# Fitting a nanobody to a bacterial S4 domain protein

The site on this bacterial RNA-binding S4 domain-containing protein posed a mixed chemical problem: a binder had to cover exposed aromatic side chains while accommodating the acids, bases and amides around them. All structures, and all judgments of whether binding rose, fell or held, were computed rather than measured.

Target sequence: MKNKTRLDKLVVDLGIARSLERARALIMEGRIFVRGQRVDKAGSMVSPDEEILVKGADIPYVSRGGVKLEKAMEEFKIRAEGKTAIDVGASTGGFTDCLLKRGAERVYAVDVGYGQLDWSLRNDSRVINLEEKNIRYLKKEDIPKEADLAVIDVSFISLTKVIPKVMELLKSSGVIIALIKPQFEVGKGEVGKGGIVKNSEKHRAVLLKIVEFSEKHNLSVKGITKSPIRGQKGNKEFFLYLSKSKHGLDPEVIFETIDKLILNN

Starting nanobody (VHH): QLQLVETGGGLVKPGGSLRLSCVVSGFTISGYEMAWVRQAPGKELEWVSSISPGGDRTYYEDSVKGRFTISTDNAKNTLYLQMSSLKPEDTAVYYCARMPRGDYPGEYWGQGTQVTVSS

The two are predicted to dock like this:
């Protein structure tokens, strides 16, 4: 009974549906599975860390990642039309799909894994599939033309290990949209039960650390926002907008933005 | 219900060898990309090695290539990291992890096992 939540609420919190009404429809349609079992009652109480599967995606992208990036790009007012992009940590290709639907001319989909990129993206002539490639060891010849934009969604590695190499692959005017996953930026002993970072002060510390790192590496911070969808296992995630150009937010604005994000949860 | 339990760490002299084991319950490892990650004292979390679902592809951080070997025993639902030619720089807590897969939720990792390489 403790730590349980309504299935319909969890479906929205995980980004599987955009509203409670739509979440309830999906559940009643029998498209939601909890631990491999179909659950068709929206008010069912489930643990928030249960594995939830959706049959037949109700999102406009190959994965929920696309919804996350869409909202970040809208918030930051970043345009993809005609751009060459790098999708770092492409996985199934949610970020790649989002960029293409927003008019990207070319996307280099980089992932250390194999076989995860959705078939529709593999067959898209605008997508260069760089599977089994570690971003940290990519060379300029792997991406013959410097990119305008990099989008980063990596796991089990700090962004501080990834960003410097991504900068080498970008034009001097290039920008980065990076997903900050607090659970991979804190020490393992600081991560809560179930691999979740719940403490607002730990979130604040992570954001300040990554901002400080970025500025020391001559990247300007152009924005920080909360991801509209919780990450896997319900972790809160944040997007960071960085530019190689000199113009960024004043430090006072950055601190105020972070404090507002933490206060609003 | 999901558990990943690492064992096999310890103190070893430079040049020595250790084999880490990760016994998994609650899911079948052959269905997922599995990884070893590590964190040295005061350092950032670092990916070490991964093995594909089914076990037919392996990947390594450049600093461990040729010295470390990742493998699985599907019958025992166990992930291994064979470490040889160990260096003081390999000193860290080593974690067994299940990598994210598409829309499948969950980044799962264990409590870790300490490896100390010291003369």
């Amino acid at each position: 009974m403790k730590n349980k939540t309504r299935l319909d609420k969890l479906v929205v919190d995980l980004g599987i549906a955009r509203s409670l009404e739509r979440a309830r429809a999906l559940i009643m349609e029998g498209r939601i599975f909890v631990r491999g079992q179909r659950v068709d009652k929206a008010g069912s109480m489930v643990s928030p860390d249960e594995e939830i599967l959706v049959k037949g995606a109700d999102i406009p992208y190959v994965s929920r990642g696309g919804v996350k990036l869409e909202k970040a790009m809208e918030e930051f007012k970043i345009r993809a039309e005609g751009k060459t992009a790098i999708d770092v940590g492409a996985s199934t290709g949610g970020f790649t799909d989002c960029l293409l639907k927003r008019g990207a001319e070319r996307v280099y989909a980089v992932d250390v894994g194999y076989g995860q990129l959705d078939w529709s993206l593999r067959n898209d002539s605008r997508v260069i599939n760089l599977e089994e490639k570690n971003i940290r060891y990519l060379k300029k010849e792997d991406i013959p033309k410097e990119a305008d934009l990099a989008v980063i969604d990596v796991s089990f590695i700090s962004l501080t290990k990834v960003i410097p190499k991504v900068m080498e692959l970008l034009k001097s005017s290039g920008v980065i949209i990076a997903l900050i996953k607090p659970q991979f930026e804190v020490g393992k002993g600081e991560v809560g039960k179930g691999g979740i970072v719940k403490n607002s002060e730990k979130h604040r510390a992570v954001l300040l650390k990554i901002v400080e790192f970025s500025e020391k590496h001559n990247l300007s911070v152009k924005g920080i926002t909360k991801s509209p969808i919780r990450g896997q296992k319900g972790n809160k995630e944040f997007f960071l907008y960085l530019s190689k150009s000199k113009h960024g937010l004043d430090p006072e604005v950055i601190f105020e933005t972070i404090d507002k994000l933490i206060l609003n949860n | 219900q999901l558990q990943l339990v690492e064992t096999g760490g310890g103190l070893v002299k430079p040049g020595g060898s250790l084999r880490l084991s990760c016994v998994v319950s609650g899911f079948t490892i052959s269905g997922y990309e599995m990884a070893w990650v590590r964190q040295a004292p005061g350092k950032e979390l670092e990916w070490v090695s991964s093995i594909s679902p089914g076990g037919d592809r392996t990947y390594y951080e450049d600093s461990v290539k040729g010295r470390f070997t990742i493998s699985t025993d599907n019958a025992k639902n166990t992930l291994y990291l064979q470490m040889s030619s160990l260096k003081p720089e390999d000193t860290a807590v080593y974690y067994c992890a299940r990598m994210p897969r598409g829309d499948y939720p969950g980044e799962y990792w264990g409590q870790g096992t300490q490896v100390t390489v010291s003369s």

Numbering is sequential along each chain and follows no antibody scheme. In the starting model, binder framework residues V37, L45 and W109 joined the CDR3 loop around target F156, while CDR2 lay against target Y114 and E132. Each design was made from, and compared with, the best sequence so far, called the parent.

## 1. R101K + Y104D + E107H

In the starting CDR3, R101 grazed target Q116, Y104 rested on target E51 and L53, and E107 lay against target F156 and F184. Predicted binding was far weaker after the substitutions, and the parent was kept. No reliable bound arrangement emerged, so the loss could not be traced to a particular contact or substitution.

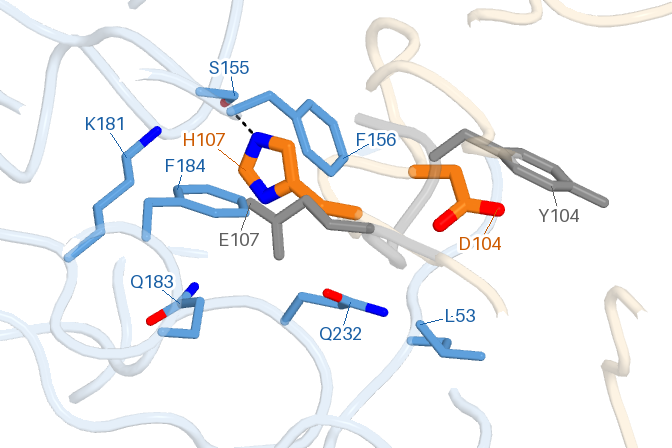
Binder substitutions E107H and Y104D, with old side chains in gray, new ones in orange, and target residues including L53, F156 and F184 in blue. Each close-up shows one of several predicted models, with close polar atoms joined by dashes; the text goes by what most predictions agree on, which may be fewer bonds.

## 2. P100D + G106A + E107D

Binder P100 sat against target S155, G106 brushed target Q232, and E107 contacted target F156 and F184. The combination was computed to be strongly unfavorable and was dropped. The nanobody could not be placed with confidence. Aspartates near an aromatic patch may have been costly to desolvate, although no substitution was tested separately.

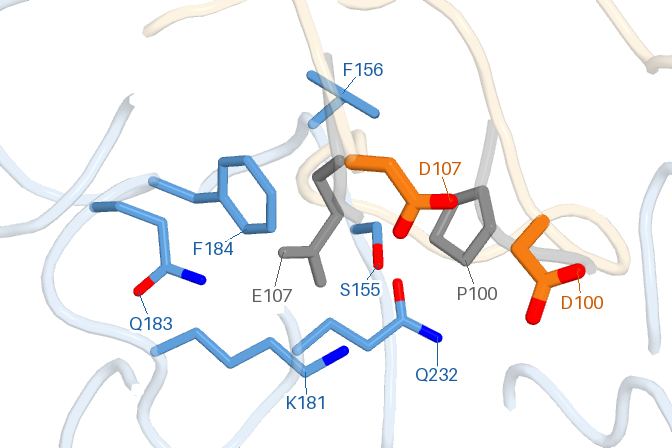
E107D and P100D, laid onto the parent's pose, with target S155, F156 and F184.

## 3. Y59I

Y59, in binder CDR2, leaned on target E132 and hydrogen-bonded to it. Predicted affinity rose with isoleucine, and this design became the parent. I59 gave up the hydrogen bond but packed against target V112, E132 and K133, and binder W47 also reached target V112. A compact, branched hydrocarbon apparently fitted this surface better than the longer phenol.

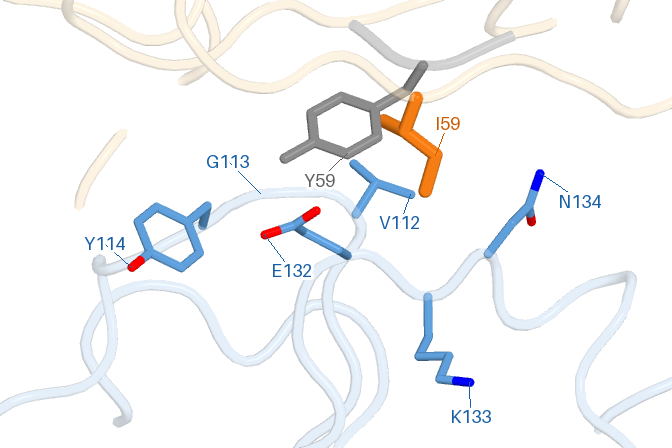
Y59I beside target V112, Y114, E132 and K133.

## 4. Y32G

Binder Y32, in CDR1, formed a hydrogen bond with target E51. Removing the side chain left predicted binding essentially unchanged, and the parent stayed. G32 had no persistent target contact, and binder R98 lost its salt bridge to target E51, while binder E44 gained contact with target K161. The bonds to target E51 probably mattered little, or were offset elsewhere.

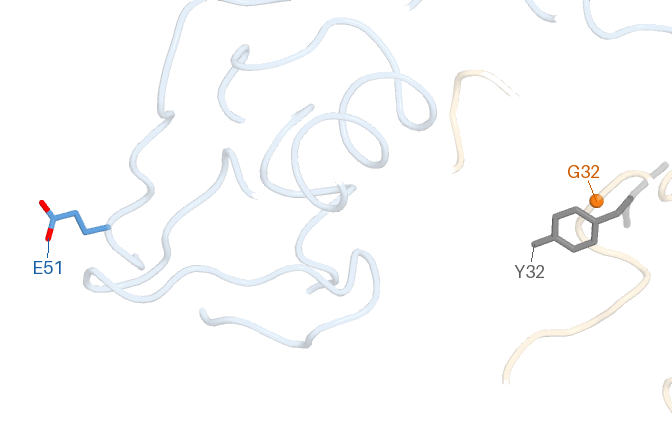
Y32G with target E51.

## 5. P100I

The ring of binder P100 nestled against target S155 and F156. With isoleucine there, the modelled interface deteriorated sharply, so proline was retained. I100 only skimmed target Q116, S155 and K181, and the salt bridge from binder R98 to target E51 disappeared. Hydrophobicity alone seemed insufficient: proline's shape and restricted backbone may have held CDR3 close to the aromatic patch.

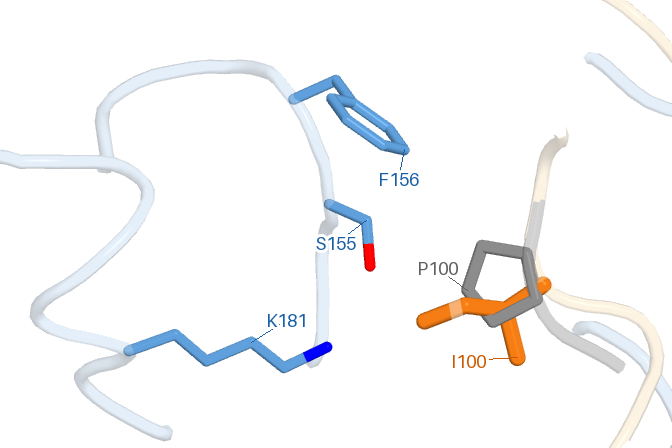
P100I near target S155, F156 and K181.

## 6. E33Q + P105G + E107P

Binder E33, in CDR1, hydrogen-bonded to target Q116 but lay near the acidic target D111. Binder P105 lightly touched target I52, R64 and Q232. Binder E107 covered target F156 and F184, hydrogen-bonded to target Q183 and (through its backbone) K233, and approached another acid, target E237.

The modelled interface improved, and all three substitutions were carried forward. Q33 kept the bond to target Q116, P107 kept the aromatic packing without the hydrogen bonds, and G105 made only glancing contacts. Relief of repulsion between like charges was a plausible explanation, though the individual contributions were not separated.

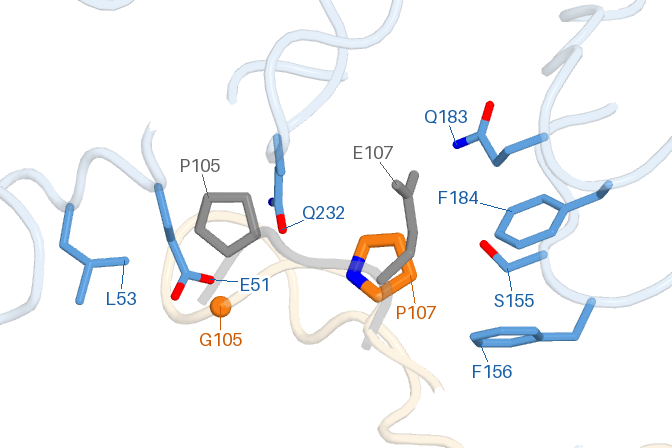
E107P and P105G with target E51, L53, F156, F184 and Q232.

## 7. I59Y + P100D

Binder I59 lay against target V112, E132 and K133, and P100 against target S155. Predicted affinity fell steeply, and the pair was discarded. The nanobody shifted on the target, with Y59 again bonding to target E132 and the D100 backbone bonding to target S91. These hydrogen bonds apparently did not repay the packing lost at the two positions.

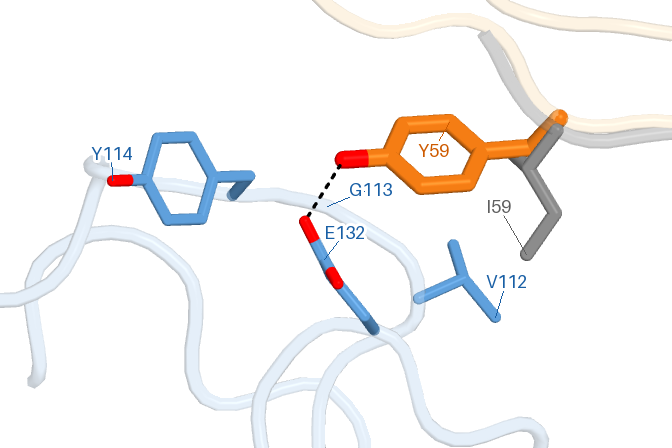
I59Y, with the parent laid onto the new pose, near target V112, Y114 and E132.

## 8. Y104R + P107V

Binder Y104 made marginal contact with target L53, while P107 rested on target F156 and F184. This pair was computed to be unfavorable, leaving the parent in place. R104 scarcely reached target Q232. V107 preserved the aromatic contacts, packed against target Q232 and added backbone hydrogen bonds to target Q232 and K233. The contacts did not explain the decline.

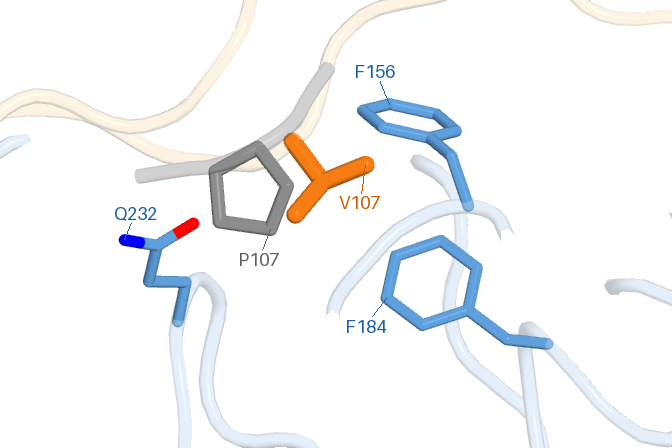
P107V beside target F156, F184 and Q232.

## 9. G105A + G106A

Binder G105 skirted target E51, L53 and Q232, and the G106 backbone hydrogen-bonded to target Q232. Predicted binding was stronger with the alanines, and both entered the parent. A106 packed against target Q232 in place of the hydrogen bond, A105 merely brushed it, and binder E46 gained a salt bridge with target K161. The methyl groups may have added packing while reducing the loop flexibility that must be given up on binding.

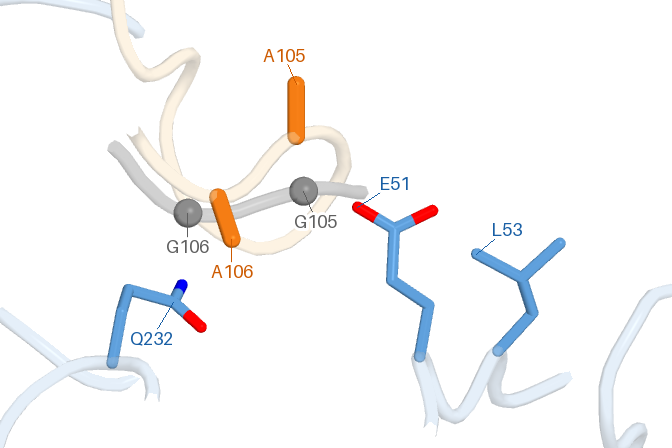
G106A and G105A with target E51, L53 and Q232.

## 10. R57F + R101N + Y104F

R57, in binder CDR2, lay on target Y114 and formed a salt bridge with target E132. In CDR3, R101 contacted target Q116 and Y104 contacted target T92. The modelled interface deteriorated, and none of the substitutions was kept.

F57 touched target Y114 and E132 but could not pair charges. N101 still met target Q116, whereas F104 left target T92 for faint contacts with target E51, L53 and V54. Binder E46 also lost its bridge to target K161. The missing ion pairs or the displaced ring could each have contributed.

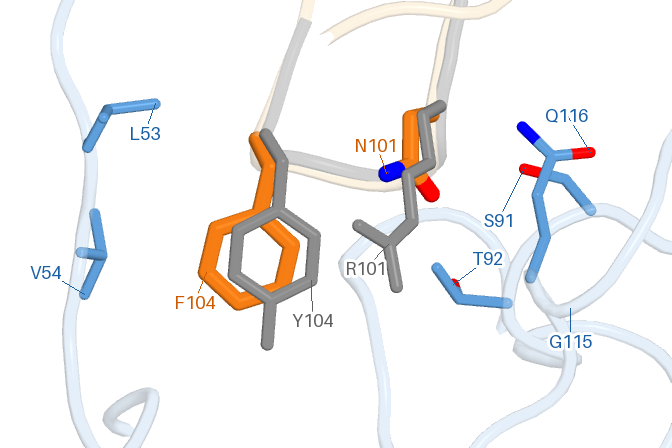
R101N and Y104F near target L53, V54, T92 and Q116.

## 11. I59Y

Binder I59 still spanned target V112, E132 and K133. Predicted affinity fell with tyrosine, so isoleucine remained. Y59 recovered its hydrogen bond to target E132, but binder W47 lost both its contact with target V112 and its backbone bond to target F156. The bridge from binder E46 to target K161 also broke. As in design 3, packing appeared to matter more here than the phenolic hydrogen bond.

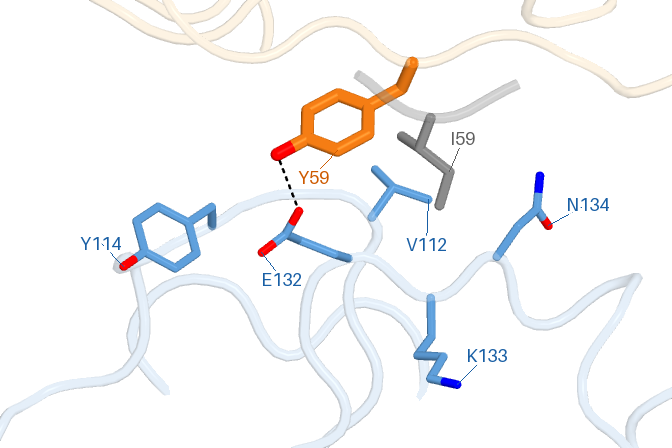
I59Y with target V112, E132, K133 and N134.

## 12. M99L + P100D + P107D

Binder M99, P100 and P107 all pressed against target F156, with P100 also meeting target S155 and P107 meeting target F184 and Q232. Predicted binding became far weaker, and the parent stood. No dependable pose was available for inspecting new contacts. Exchanging two rigid, nonpolar rings for carboxylates beside phenylalanines was a likely liability, while the effect of M99L remained unknown.

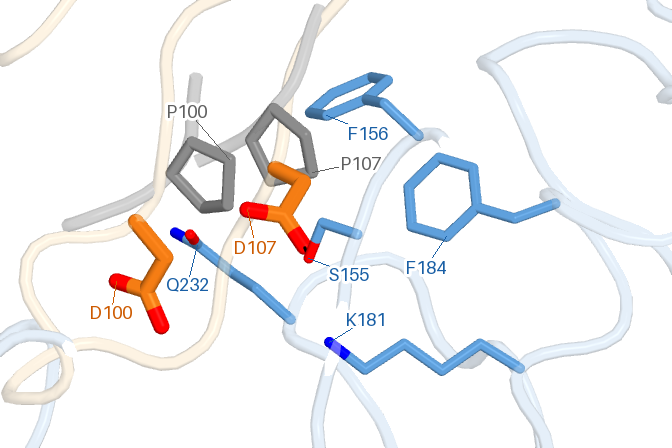
P107D and P100D with target S155, F156, F184 and Q232.

## 13. R98Y + A105K + Y108D

Binder R98 and A105 had only slight contact with target F156 and Q232, respectively, while Y108 lay along target K233. The set was computed to be highly unfavorable and was not adopted.

D108 formed a salt bridge with target K233, but Y98 found no stable partner and K105 only grazed target E51 and Q232. Elsewhere, binder L45 lost its backbone bond to target S158, E46 its bridge to target K161, and P100 its contact with target S155. This wider loosening probably outweighed the new ion pair.

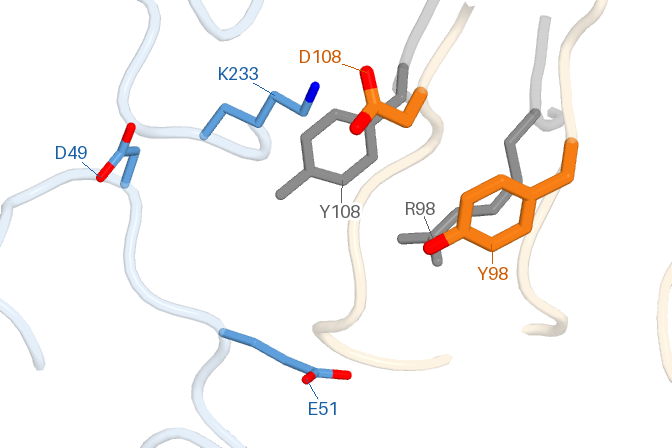
Y108D and R98Y near target D49, E51 and K233.

## 14. D103W

Binder D103 fitted against target S63 and R64, forming a salt bridge with the arginine and a hydrogen bond to its backbone. Tryptophan caused a large fall in predicted affinity, and aspartate was kept. W103 reached target I16, A57, V62 and R64 but made neither polar interaction. The added nonpolar contact seemed a poor replacement for a well-matched carboxylate.

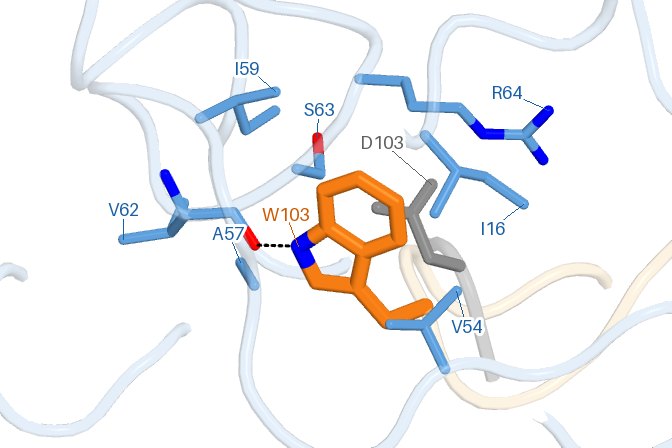
D103W among target I16, A57, V62, S63 and R64.

## The best design and what the target favors

Design 9 ranked best overall, carrying E33Q + Y59I + P105A + G106A + E107P relative to the start. Its interface was modelled with confidence, and its predicted binding was far stronger than that of the starting nanobody.

Final sequence: QLQLVETGGGLVKPGGSLRLSCVVSGFTISGYQMAWVRQAPGKELEWVSSISPGGDRTIYEDSVKGRFTISTDNAKNTLYLQMSSLKPEDTAVYYCARMPRGDYAAPYWGQGTQVTVSS

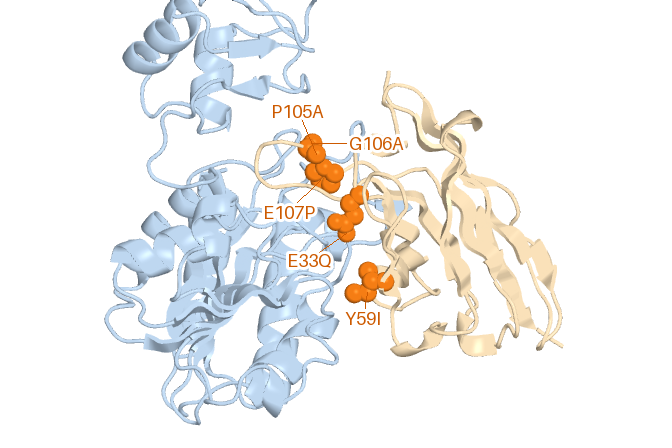
The final complex, with the target in pale blue, the binder in pale orange and the side chains that differ from the start as orange spheres.

The predictions favored a largely nonpolar cover over target F156 and F184, supplied by binder V37, L45, A97, M99, P100, P107 and W109. Single substitutions gave the clearest preferences: proline at binder position 100, isoleucine over tyrosine at 59, and aspartate over tryptophan at 103, facing target R64. Neutral Q33 and P107 near target acids, and alanines at binder positions 105 and 106, were supported only in combination.

Around this core, the best model paired binder R57 with target E132, E61 with target R136, E44 with target K209, and E46 with target K161, although none of these pairs was tested alone.

The predictions argued against placing aspartate beside the aromatic patch, since every combination containing it at binder position 100 or 107 fared far worse. They also disfavored trading a matched charge for hydrophobic bulk, or gaining a hydrogen bond or salt bridge at the expense of the surrounding packing.